# Nanobody design review: a Streptomyces SnoaL-like domain-containing protein

Target, a SnoaL-like domain-containing protein from Streptomyces (possibly a single domain of it): MELATVLDRLAVDTLVTEYARAVAGGDPEACRPLCVPGAVLDDPVLDVRQENRGRTVPRPEGRDEGPRPYQHLIVNRRVAFERREGEVGDLAVVDADFVTPMRSNGPGRIADTVRGGRYRMRGVRTAEGWRLSEVVAQEVWQGGASVAGPN

Starting nanobody, numbered sequentially along the chain: QVKLEESGGGSVQTGGSLRLTCAASGRTSDLQLVGWFRQAPGKEREFVSGIVWSIGIPGYADSVKGRFTISRDNAKNTVDLQMNSLKPEDTAIYYCAALGLGKSTLRASAISYWGQGTQVTVSS

Folding the sequences together gives this model.
């Protein structure tokens, strides 16, 4: 396996890890340097509000205490390249599973619910290195101690 | 941040050997690769060899394959470049170099951290 190939796979995989750490850290600005301008972020874990799919939006005032990710576990990652020429504009695709303990109270409390699903992510090589261009959650589910059904 | 310090440069005759060492310190857990670039007089810095920091896979420029060997000592956070069968065209300043988070391009413009450089001179 060529060194350049290993480095590209690791660089893209590292973006996924840093995205997970940014989401779990609760700072919406921490995702921005991982992404290209105008990246598609359709991820219910990134923000508790879902009305504007594909964009990060400010939280409504008075909802700072809603359920938030405590940890964000992105696992079973498969990295593939749609284009790898060693040039700006190269393209990567990542498929992965995720599991995210969610809590609404302060540190040291048991998670209220668990959210999970699958990601399709896309990356692009820029002059500054690989960046995310798309993060789309699919097959999202939720479990926990809240209720047996949705109502 | 990451600090890189080279040692081991010097002068040898054609066919001789030298061993360079790069000590990495600071926040090294995020590094993608640590390796070596070189700059001959009047030329741009060029990749020589590197090792993938997390898994120890080495890589070499075509001009040094079979003559140079890179290795890592995890306990000391050092990377060594064993240079055998040296030729006059290997004469250059050798720089330890590291790629940081998200970086994967083996060009001088993409390098996140540089050492101070050490001179290698190979006489005819």
């Amino acid at each position: 396996m060529e060194l350049a190939t290993v480095l590209d796979r690791l660089a893209v995989d590292t973006l996924v890890t840093e995205y997970a750490r940014a989401v779990a850290g609760g700072d919406p600005e921490a995702c921005r340097p991982l992404c290209v301008p105008g990246a598609v972020l359709d991820d219910p874990v990134l923000d508790v509000r879902q009305e504007n799919r594909g964009r990060t939006v400010p939280r409504p005032e008075g909802r700072d205490e809603g359920p938030r990710p405590y940890q964000h576990l992105i696992v079973n990652r498969r990295v593939a390249f749609e284009r790898r020429e060693g040039e700006v504009g190269d393209l990567a695709v990542v498929d992965a599973d995720f599991v995210t303990p969610m809590r609404s109270n302060g540190p040291g409390r048991i998670a209220d619910t668990v959210r999970g699903g699958r990601y399709r992510m896309r990356g692009v090589r820029t002059a500054e290195g690989w960046r995310l261009s798309e993060v789309v959650a699919q097959e999202v589910w939720q479990g926990g101690a809240s209720v047996a059904g949705p109502n | 941040q990451v600090k890189l310090e080279e040692s081991g440069g010097g002068s040898v005759q054609t066919g001789g050997s030298l061993r360079l060492t790069c000590a990495a310190s600071g926040r090294t857990s995020d590094l993608q690769l640590v390796g070596w670039f070189r700059q001959a007089p009047g030329k741009e810095r060029e990749f020589v060899s590197g090792i993938v920091w997390s898994i120890g896979i080495p890589g070499y420029a075509d001009s040094v394959k079979g003559r140079f060997t890179i290795s890592r000592d995890n306990a000391k956070n050092t990377v060594d470049l064993q240079m055998n069968s040296l030729k006059p065209e290997d004469t250059a300043i050798y720089y330890c170099a590291a790629l940081g988070l998200g970086k994967s391009t083996l060009r001088a413009s993409a390098i996140s951290y540089w050492g101070q450089g050490t001179q290698v001179t190979v006489s005819s």

All structures and binding effects described here are computed, and experiments might show something different.

## The surface around target Leu3 and Leu7

The first mutant carries L99I in the binder's CDR3, where Leu99 only grazes target Leu7. The calculation disfavors it, so the starting design remains the current lead. Ile99 does pack against Leu7, which leaves the loss unexplained by the contacts.

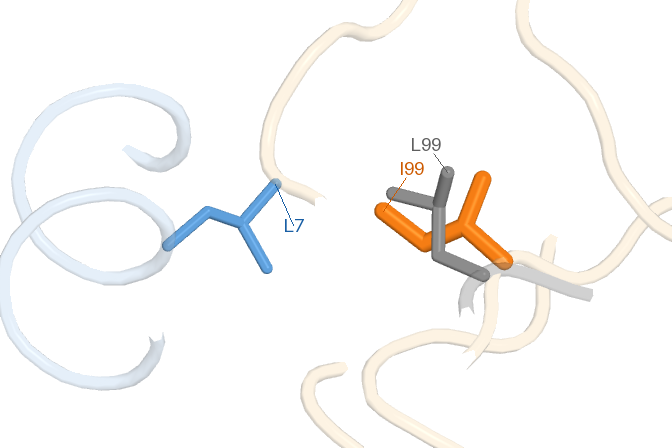
L99I beside target Leu7, with the old side chain in gray, the new one in orange and target residues in blue. In every panel, a dashed line is a polar contact in that particular model; the text goes by what most predictions agree on, which may be fewer bonds.

V52L+L99I pairs the same mutation with one in CDR2, where Val52 rests on target Val6. This mutant is strongly disfavored and yields no reliable binding pose. Because it fares worse than L99I alone, the longer side chain at position 52 probably adds a cost, perhaps by crowding the target helix.

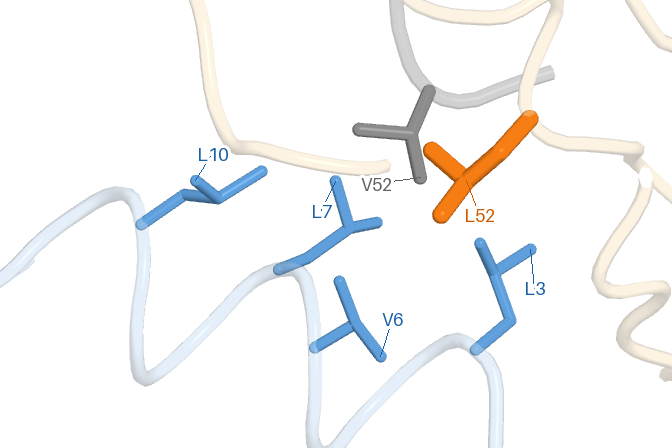
V52L with target Leu3, Val6, Leu7 and Leu10.

G50L puts a side chain on a CDR2 glycine that lies just within reach of target Leu3. It is heavily disfavored by the calculation, and the nanobody can no longer be placed with confidence. There may be too little room here for leucine, however well its chemistry matches a hydrophobic neighbor.

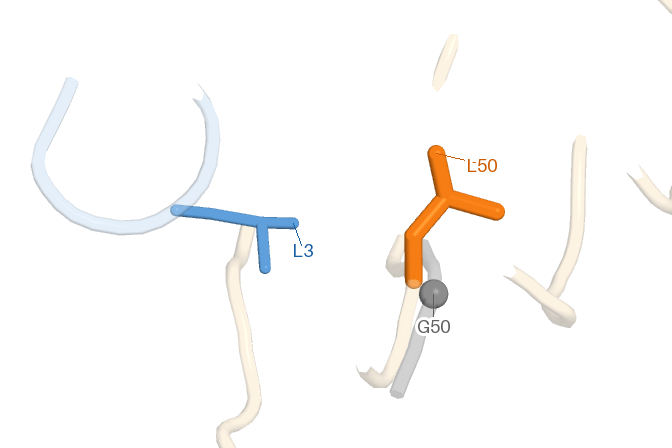
G50L next to target Leu3.

## CDR3 at target Asp8, Arg125 and Trp130

S104D+R107K alters two CDR3 residues. Ser104 packs against target Leu7 and Asp8 and hydrogen-bonds to Asp8, Arg125 and Trp130, while binder Arg107 brushes target Gly86. The calculation strongly disfavors the pair and finds no dependable pose. A carboxylate beside target Asp8 would plausibly be repelled, although the two mutations cannot be judged separately.

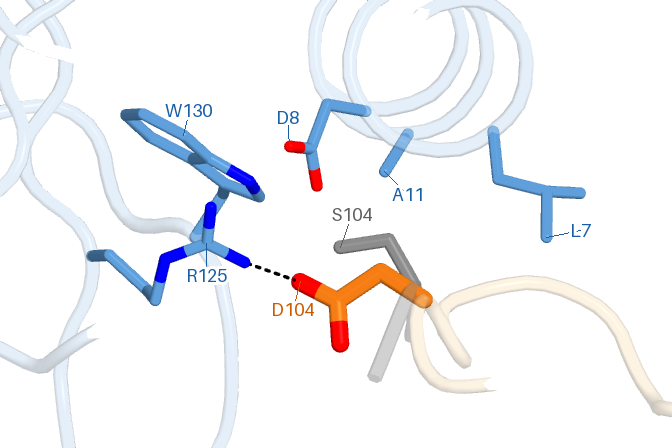
S104D among target Leu7, Asp8, Ala11, Arg125 and Trp130.

In G50F+S104L, bulky hydrophobic residues replace both the glycine near target Leu3 and that hydrogen-bonding serine. The mutant is disfavored by a wide margin, with its placement left uncertain. Either mutation could be responsible: phenylalanine may overfill position 50, and a leucine side chain at 104 cannot form hydrogen bonds.

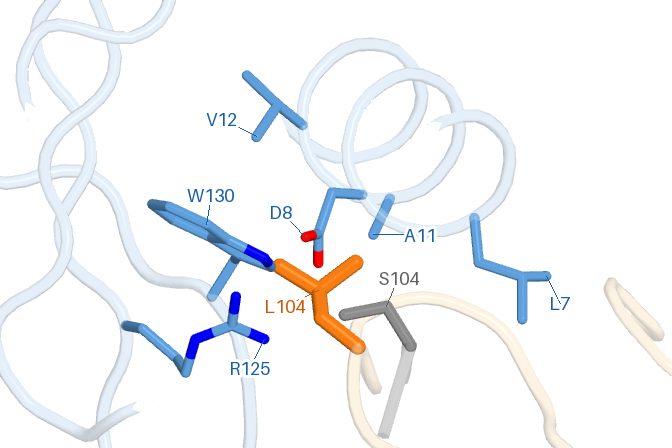
S104L laid onto the earlier design's pose, with target Leu7, Asp8, Ala11, Val12, Arg125 and Trp130.

## The target's N-terminal helix and Glu128 loop

Q32N shortens a CDR1 amide side chain that lightly touches target Leu7, Leu10, Ala11 and Thr14. This mutant is favored by the calculation and becomes the current lead. Asn32 packs against Leu7 and forms a hydrogen bond to its backbone. Removing one methylene seems to bring the amide to a specific partner, in place of a loose association with the helix.

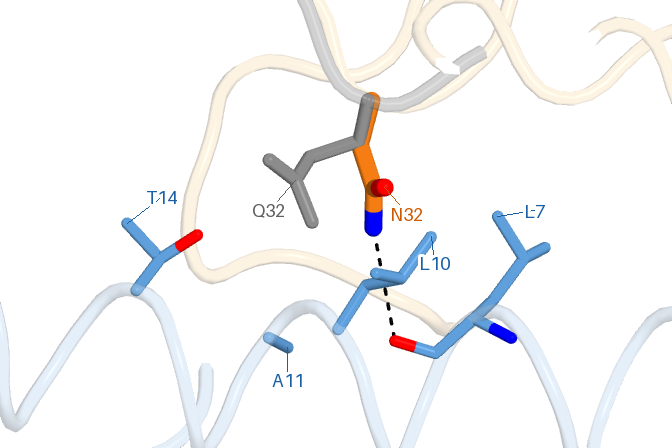
Q32N alongside target Leu7, Leu10, Ala11 and Thr14.

With Q32N in place, G59L enlarges a CDR2 glycine that makes marginal contact with target Leu3. The calculation strongly disfavors it, and no trustworthy pose emerges. As at position 50, the added bulk may obstruct a close approach to the start of the target helix, or the nanobody may need glycine for its own local shape.

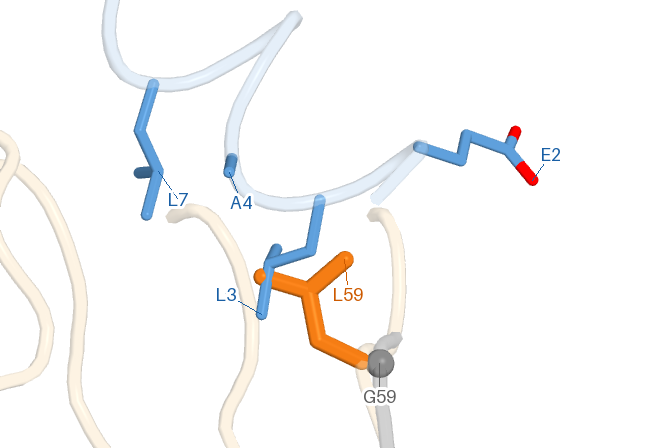
G59L superimposed on the earlier design's pose, near target Glu2, Leu3, Ala4 and Leu7.

P58T+K103R changes CDR2 Pro58, which has no consistent target contact, and CDR3 Lys103, which in the current lead only skims target Ala11 and Glu128. The combination is favored, and both mutations are carried forward. Arg103 packs against Glu128, forms a salt bridge with it and hydrogen-bonds to its backbone, while Thr58 finds no steady partner. Elsewhere, binder Ile55 gains packing on target Leu10, and binder Leu101 on target Leu15. Arginine's broad guanidinium group suits an acidic loop with accessible backbone and is the likelier source of the gain, but an indirect contribution from Thr58 cannot be excluded.

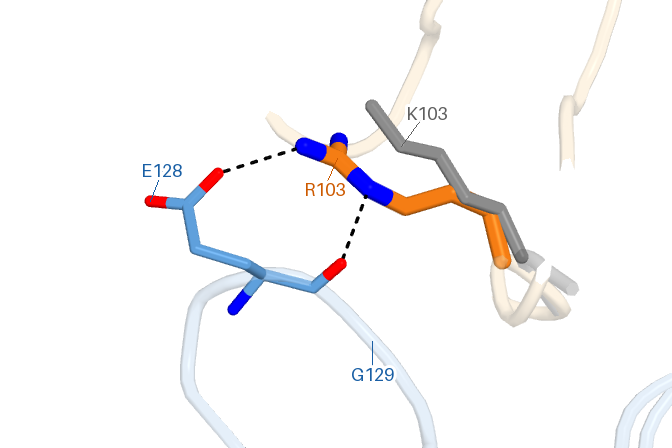
K103R with target Glu128 and Gly129.

D30P replaces a CDR1 aspartate that sits at the edge of contact with target Thr14 and Glu18. The calculation favors this mutant, making it the current lead. Pro30 packs against both residues, although binder Leu101 gives up its packing on Thr14. The benefit may come from removing a negative charge near Glu18 and offering a compact, neutral surface to the helix.

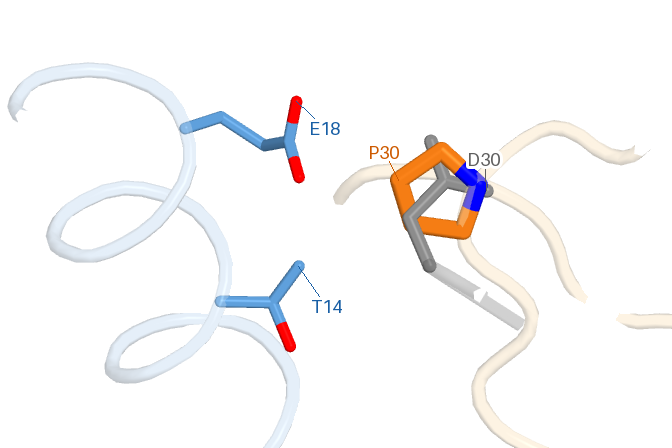
D30P facing target Thr14 and Glu18.

P30T exchanges that proline, seated on target Thr14 and Glu18, for threonine. The calculation has no clear preference between them, and Pro30 stays. Thr30 packs against the same two residues, which suggests that a small, uncharged side chain matters more here than proline's rigid ring.

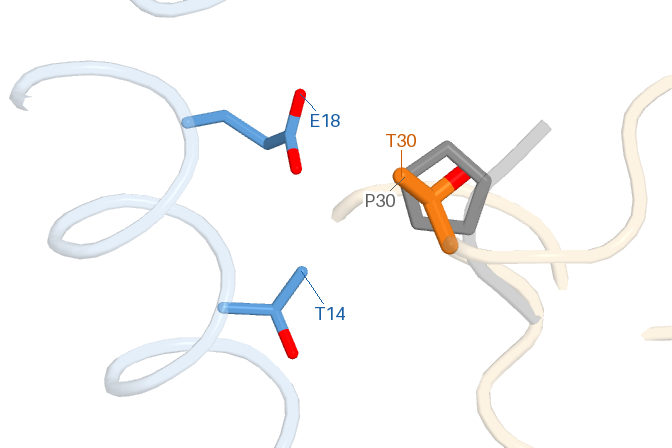
P30T facing target Thr14 and Glu18.

P30E puts glutamate in place of the same proline on target Thr14 and Glu18. It is disfavored relative to the current lead. Glu30 brings its negative charge close to Glu18, and although binder Leu101 regains packing on Thr14, that does not make up the loss. Repulsion would account for the whole series at position 30, where both acidic residues fare worse than proline and neutral threonine keeps pace.

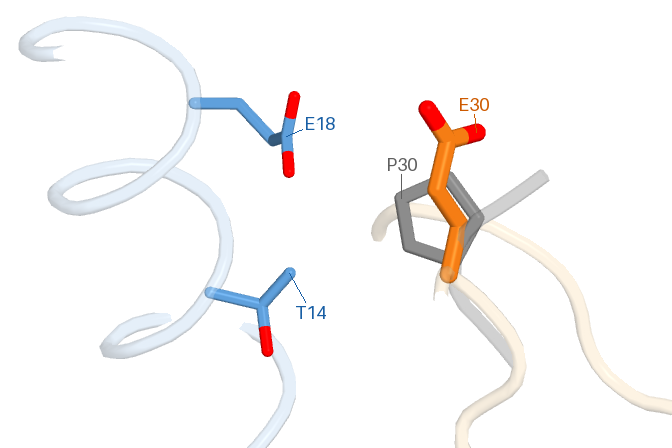
P30E facing target Thr14 and Glu18.

R103S shortens the CDR3 residue that lies against target Glu128 and hydrogen-bonds to its backbone. The mutant is strongly disfavored by the calculation. Ser103 makes only faint contact with target Ala11 and Glu128, while binder Leu101 picks up packing on target Thr14 and Glu18. Serine is presumably too short to engage the loop. This single mutation shows that Arg103 matters to predicted binding, though it does not settle what P58T contributes.

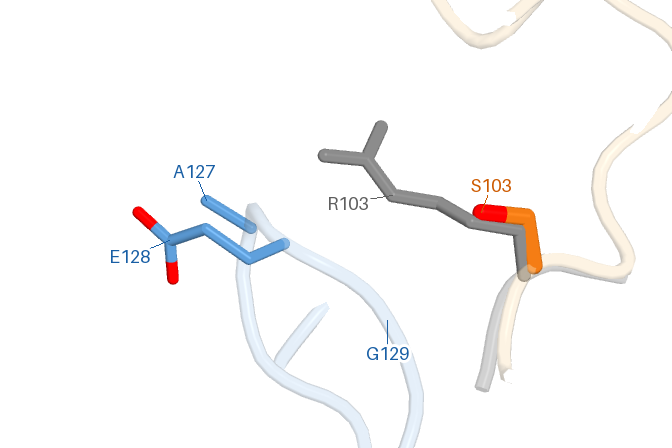
R103S beside target Ala127, Glu128 and Gly129.

## The loops surrounding target Leu7

V52F+S104N changes binder Val52, now packed against target Val6 and Leu7, together with Ser104, the hydrogen-bond partner of target Asp8, Arg125 and Trp130. The calculation heavily disfavors the mutant and gives no convincing pose. Both replacements are larger than the residues they displace, so crowding at either site is plausible. Asparagine can form hydrogen bonds, but perhaps not in the geometry available to serine.

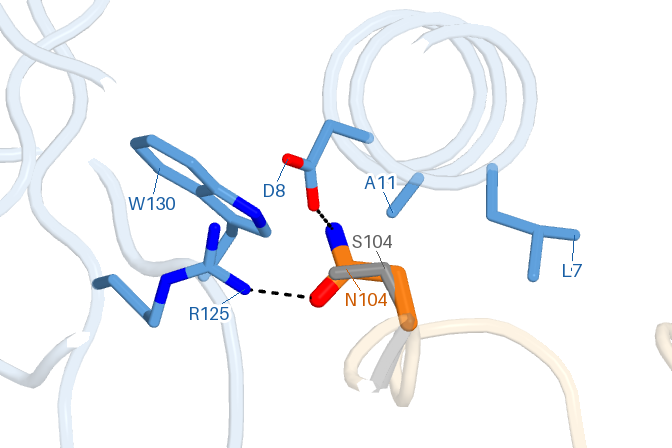
S104N among target Leu7, Asp8, Ala11, Arg125 and Trp130.

L99P introduces proline near the base of CDR3, where leucine has only a glancing contact with target Leu7. It is strongly disfavored, and the complex cannot be modelled with confidence. So slight a contact hardly explains so large a loss. Since isoleucine is also disfavored here, Leu99 may help shape CDR3, a role that both a beta-branched residue and proline could disturb.

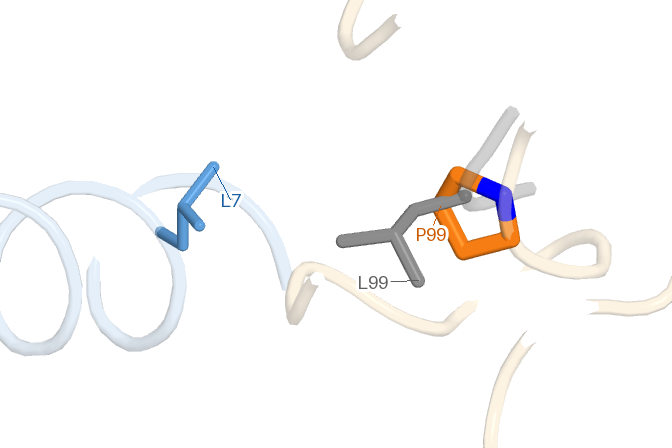
L99P laid onto the earlier design's pose, beside target Leu7.

N32F+V52A enlarges the binder residue that hydrogen-bonds to the backbone of target Leu7 and trims the one that covers target Val6 and Leu7. By a large margin, the calculation disfavors this pair, and no reliable pose is available to inspect. Phenylalanine lacks the amide of Asn32 and alanine offers less packing surface than valine, but the share due to each is unknown.

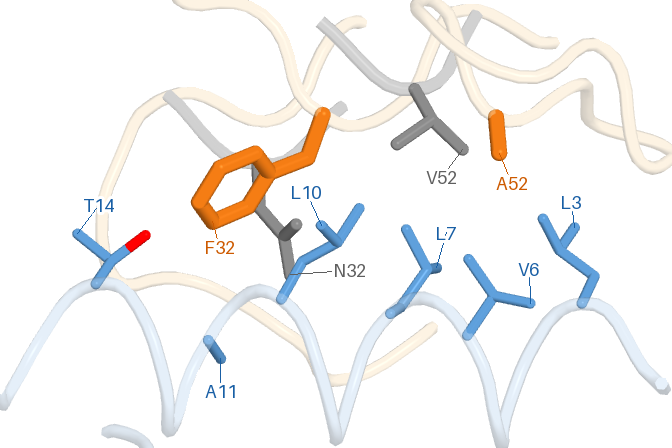
N32F+V52A with target Leu3, Val6, Leu7, Leu10, Ala11 and Thr14.

L33F+R103I replaces CDR1 Leu33, which rests on target Leu7, and CDR3 Arg103, which holds target Glu128. The mutant is disfavored. Phe33 reaches both Leu3 and Leu7, whereas Ile103 merely grazes target Ala11, Glu128 and Gly129. Binder Leu99 gains packing on Leu7, and the backbone of binder Leu101 gains a hydrogen bond to target Arg131. In CDR1, however, Pro30 loses its packing on Thr14 and Glu18, and Asn32 loses its bond to the Leu7 backbone. The new contacts apparently fail to repay what is lost along the helix and at Glu128, and the effect of Phe33 alone remains open.

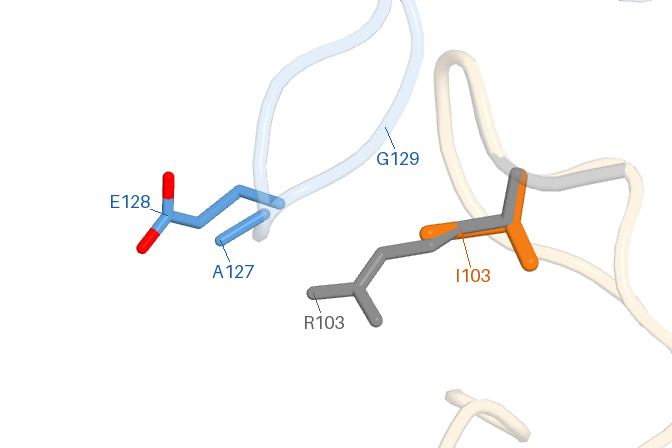
R103I beside target Ala127, Glu128 and Gly129.

## CDR3 along the helix from target Asp8 to Glu18

S104G removes the side chain of the binder residue that packs against target Leu7 and Asp8 and bonds to Asp8, Arg125 and Trp130. The calculation strongly disfavors it. Gly104 stays near these residues but touches them only lightly, and the hydrogen bonds are gone. Binder Pro30 also loses its packing on target Thr14 and Glu18, and binder Ile55 on target Leu10, while Leu101 regains Thr14. The serine hydroxyl therefore appears to be an anchor that helps seat the other loops as well.

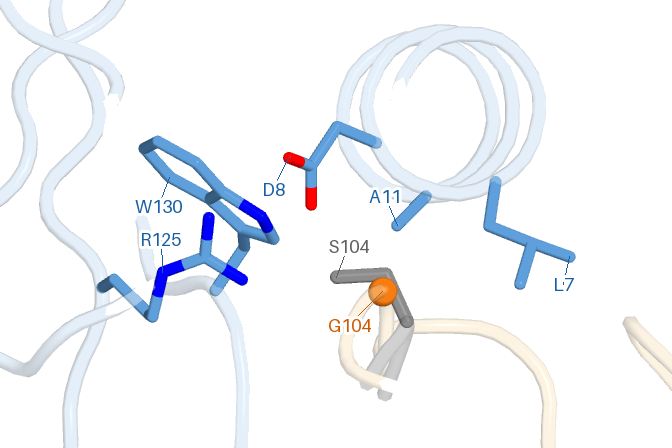
S104G among target Leu7, Asp8, Ala11, Arg125 and Trp130.

L101I moves the branch point of a CDR3 side chain that lies on target Leu15 and Leu34 in the current lead. It is neither clearly favored nor disfavored, so Leu101 is kept. Ile101 packs against target Glu18 instead, and binder Arg27 forms a salt bridge with Glu18 while approaching the like charge of target Arg21. Binder Pro30 loses its packing on Thr14 and Glu18, and binder Thr105 its hydrogen bond to target Arg125. These gains and losses seem roughly to cancel.

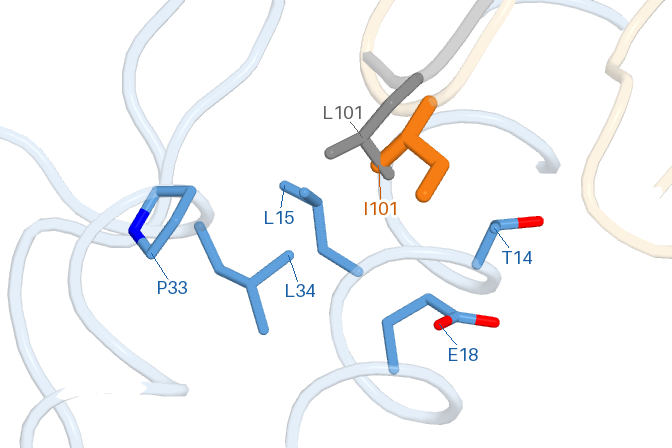
L101I with target Thr14, Leu15, Glu18, Pro33 and Leu34.

## The interface as a whole

The best design overall carries D30P+Q32N+P58T+K103R. It is strongly favored by the calculation over the starting nanobody, and its interface is predicted with confidence.

Final sequence: QVKLEESGGGSVQTGGSLRLTCAASGRTSPLNLVGWFRQAPGKEREFVSGIVWSIGITGYADSVKGRFTISRDNAKNTVDLQMNSLKPEDTAIYYCAALGLGRSTLRASAISYWGQGTQVTVSS

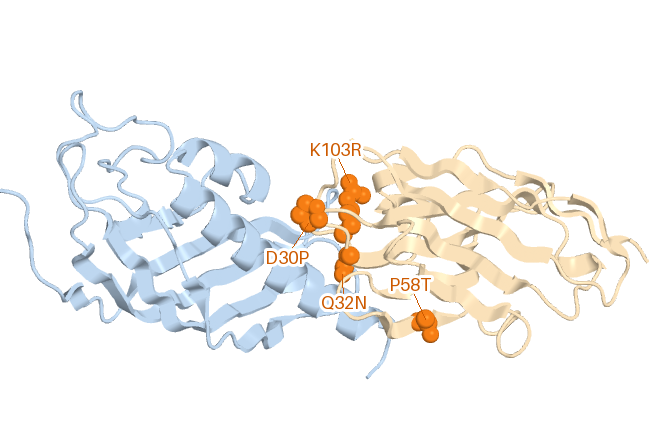
The whole final complex, with the target in pale blue, the binder in pale orange and the side chains that differ from the start as orange spheres.

The predictions favor a binder that combines polar anchors in CDR3 with hydrophobic cover for the target's N-terminal helix. Position 104 is best served by serine, a small hydrogen-bonding partner for target Asp8, Arg125 and Trp130. Every mutant lacking it is strongly disfavored, although only S104G isolates the position. Position 103 suits a long, positively charged hydrogen-bond donor, with arginine reaching target Glu128. Around these anchors, binder Gly102 makes a backbone-to-backbone hydrogen bond with target Trp130, binder Thr105 bonds to target Arg125, and binder Arg107 bonds to the backbone of target Gly86.

Along the helix, binder Leu33, Val52, Ile55, Leu106 and framework Phe47 together cover target Leu3, Val6, Leu7 and Leu10. Binder Leu101 meets target Leu15 and Leu34, and isoleucine does about as well through different contacts. In CDR1, the predictions prefer a short amide at position 32, bonded to the Leu7 backbone, and a compact neutral residue such as proline or threonine at position 30.

The same predictions argue against an acidic residue at binder position 30, bulk at Gly50 or Gly59, isoleucine or proline at position 99, and a short side chain at position 103. Valine remains the safest choice at position 52, with the caveat that its replacements appear only alongside other mutations. Added hydrophobic bulk brings no predicted gain in any of these mutants, and the favored designs keep the existing hydrophobic residues while adjusting side-chain length and charge around them.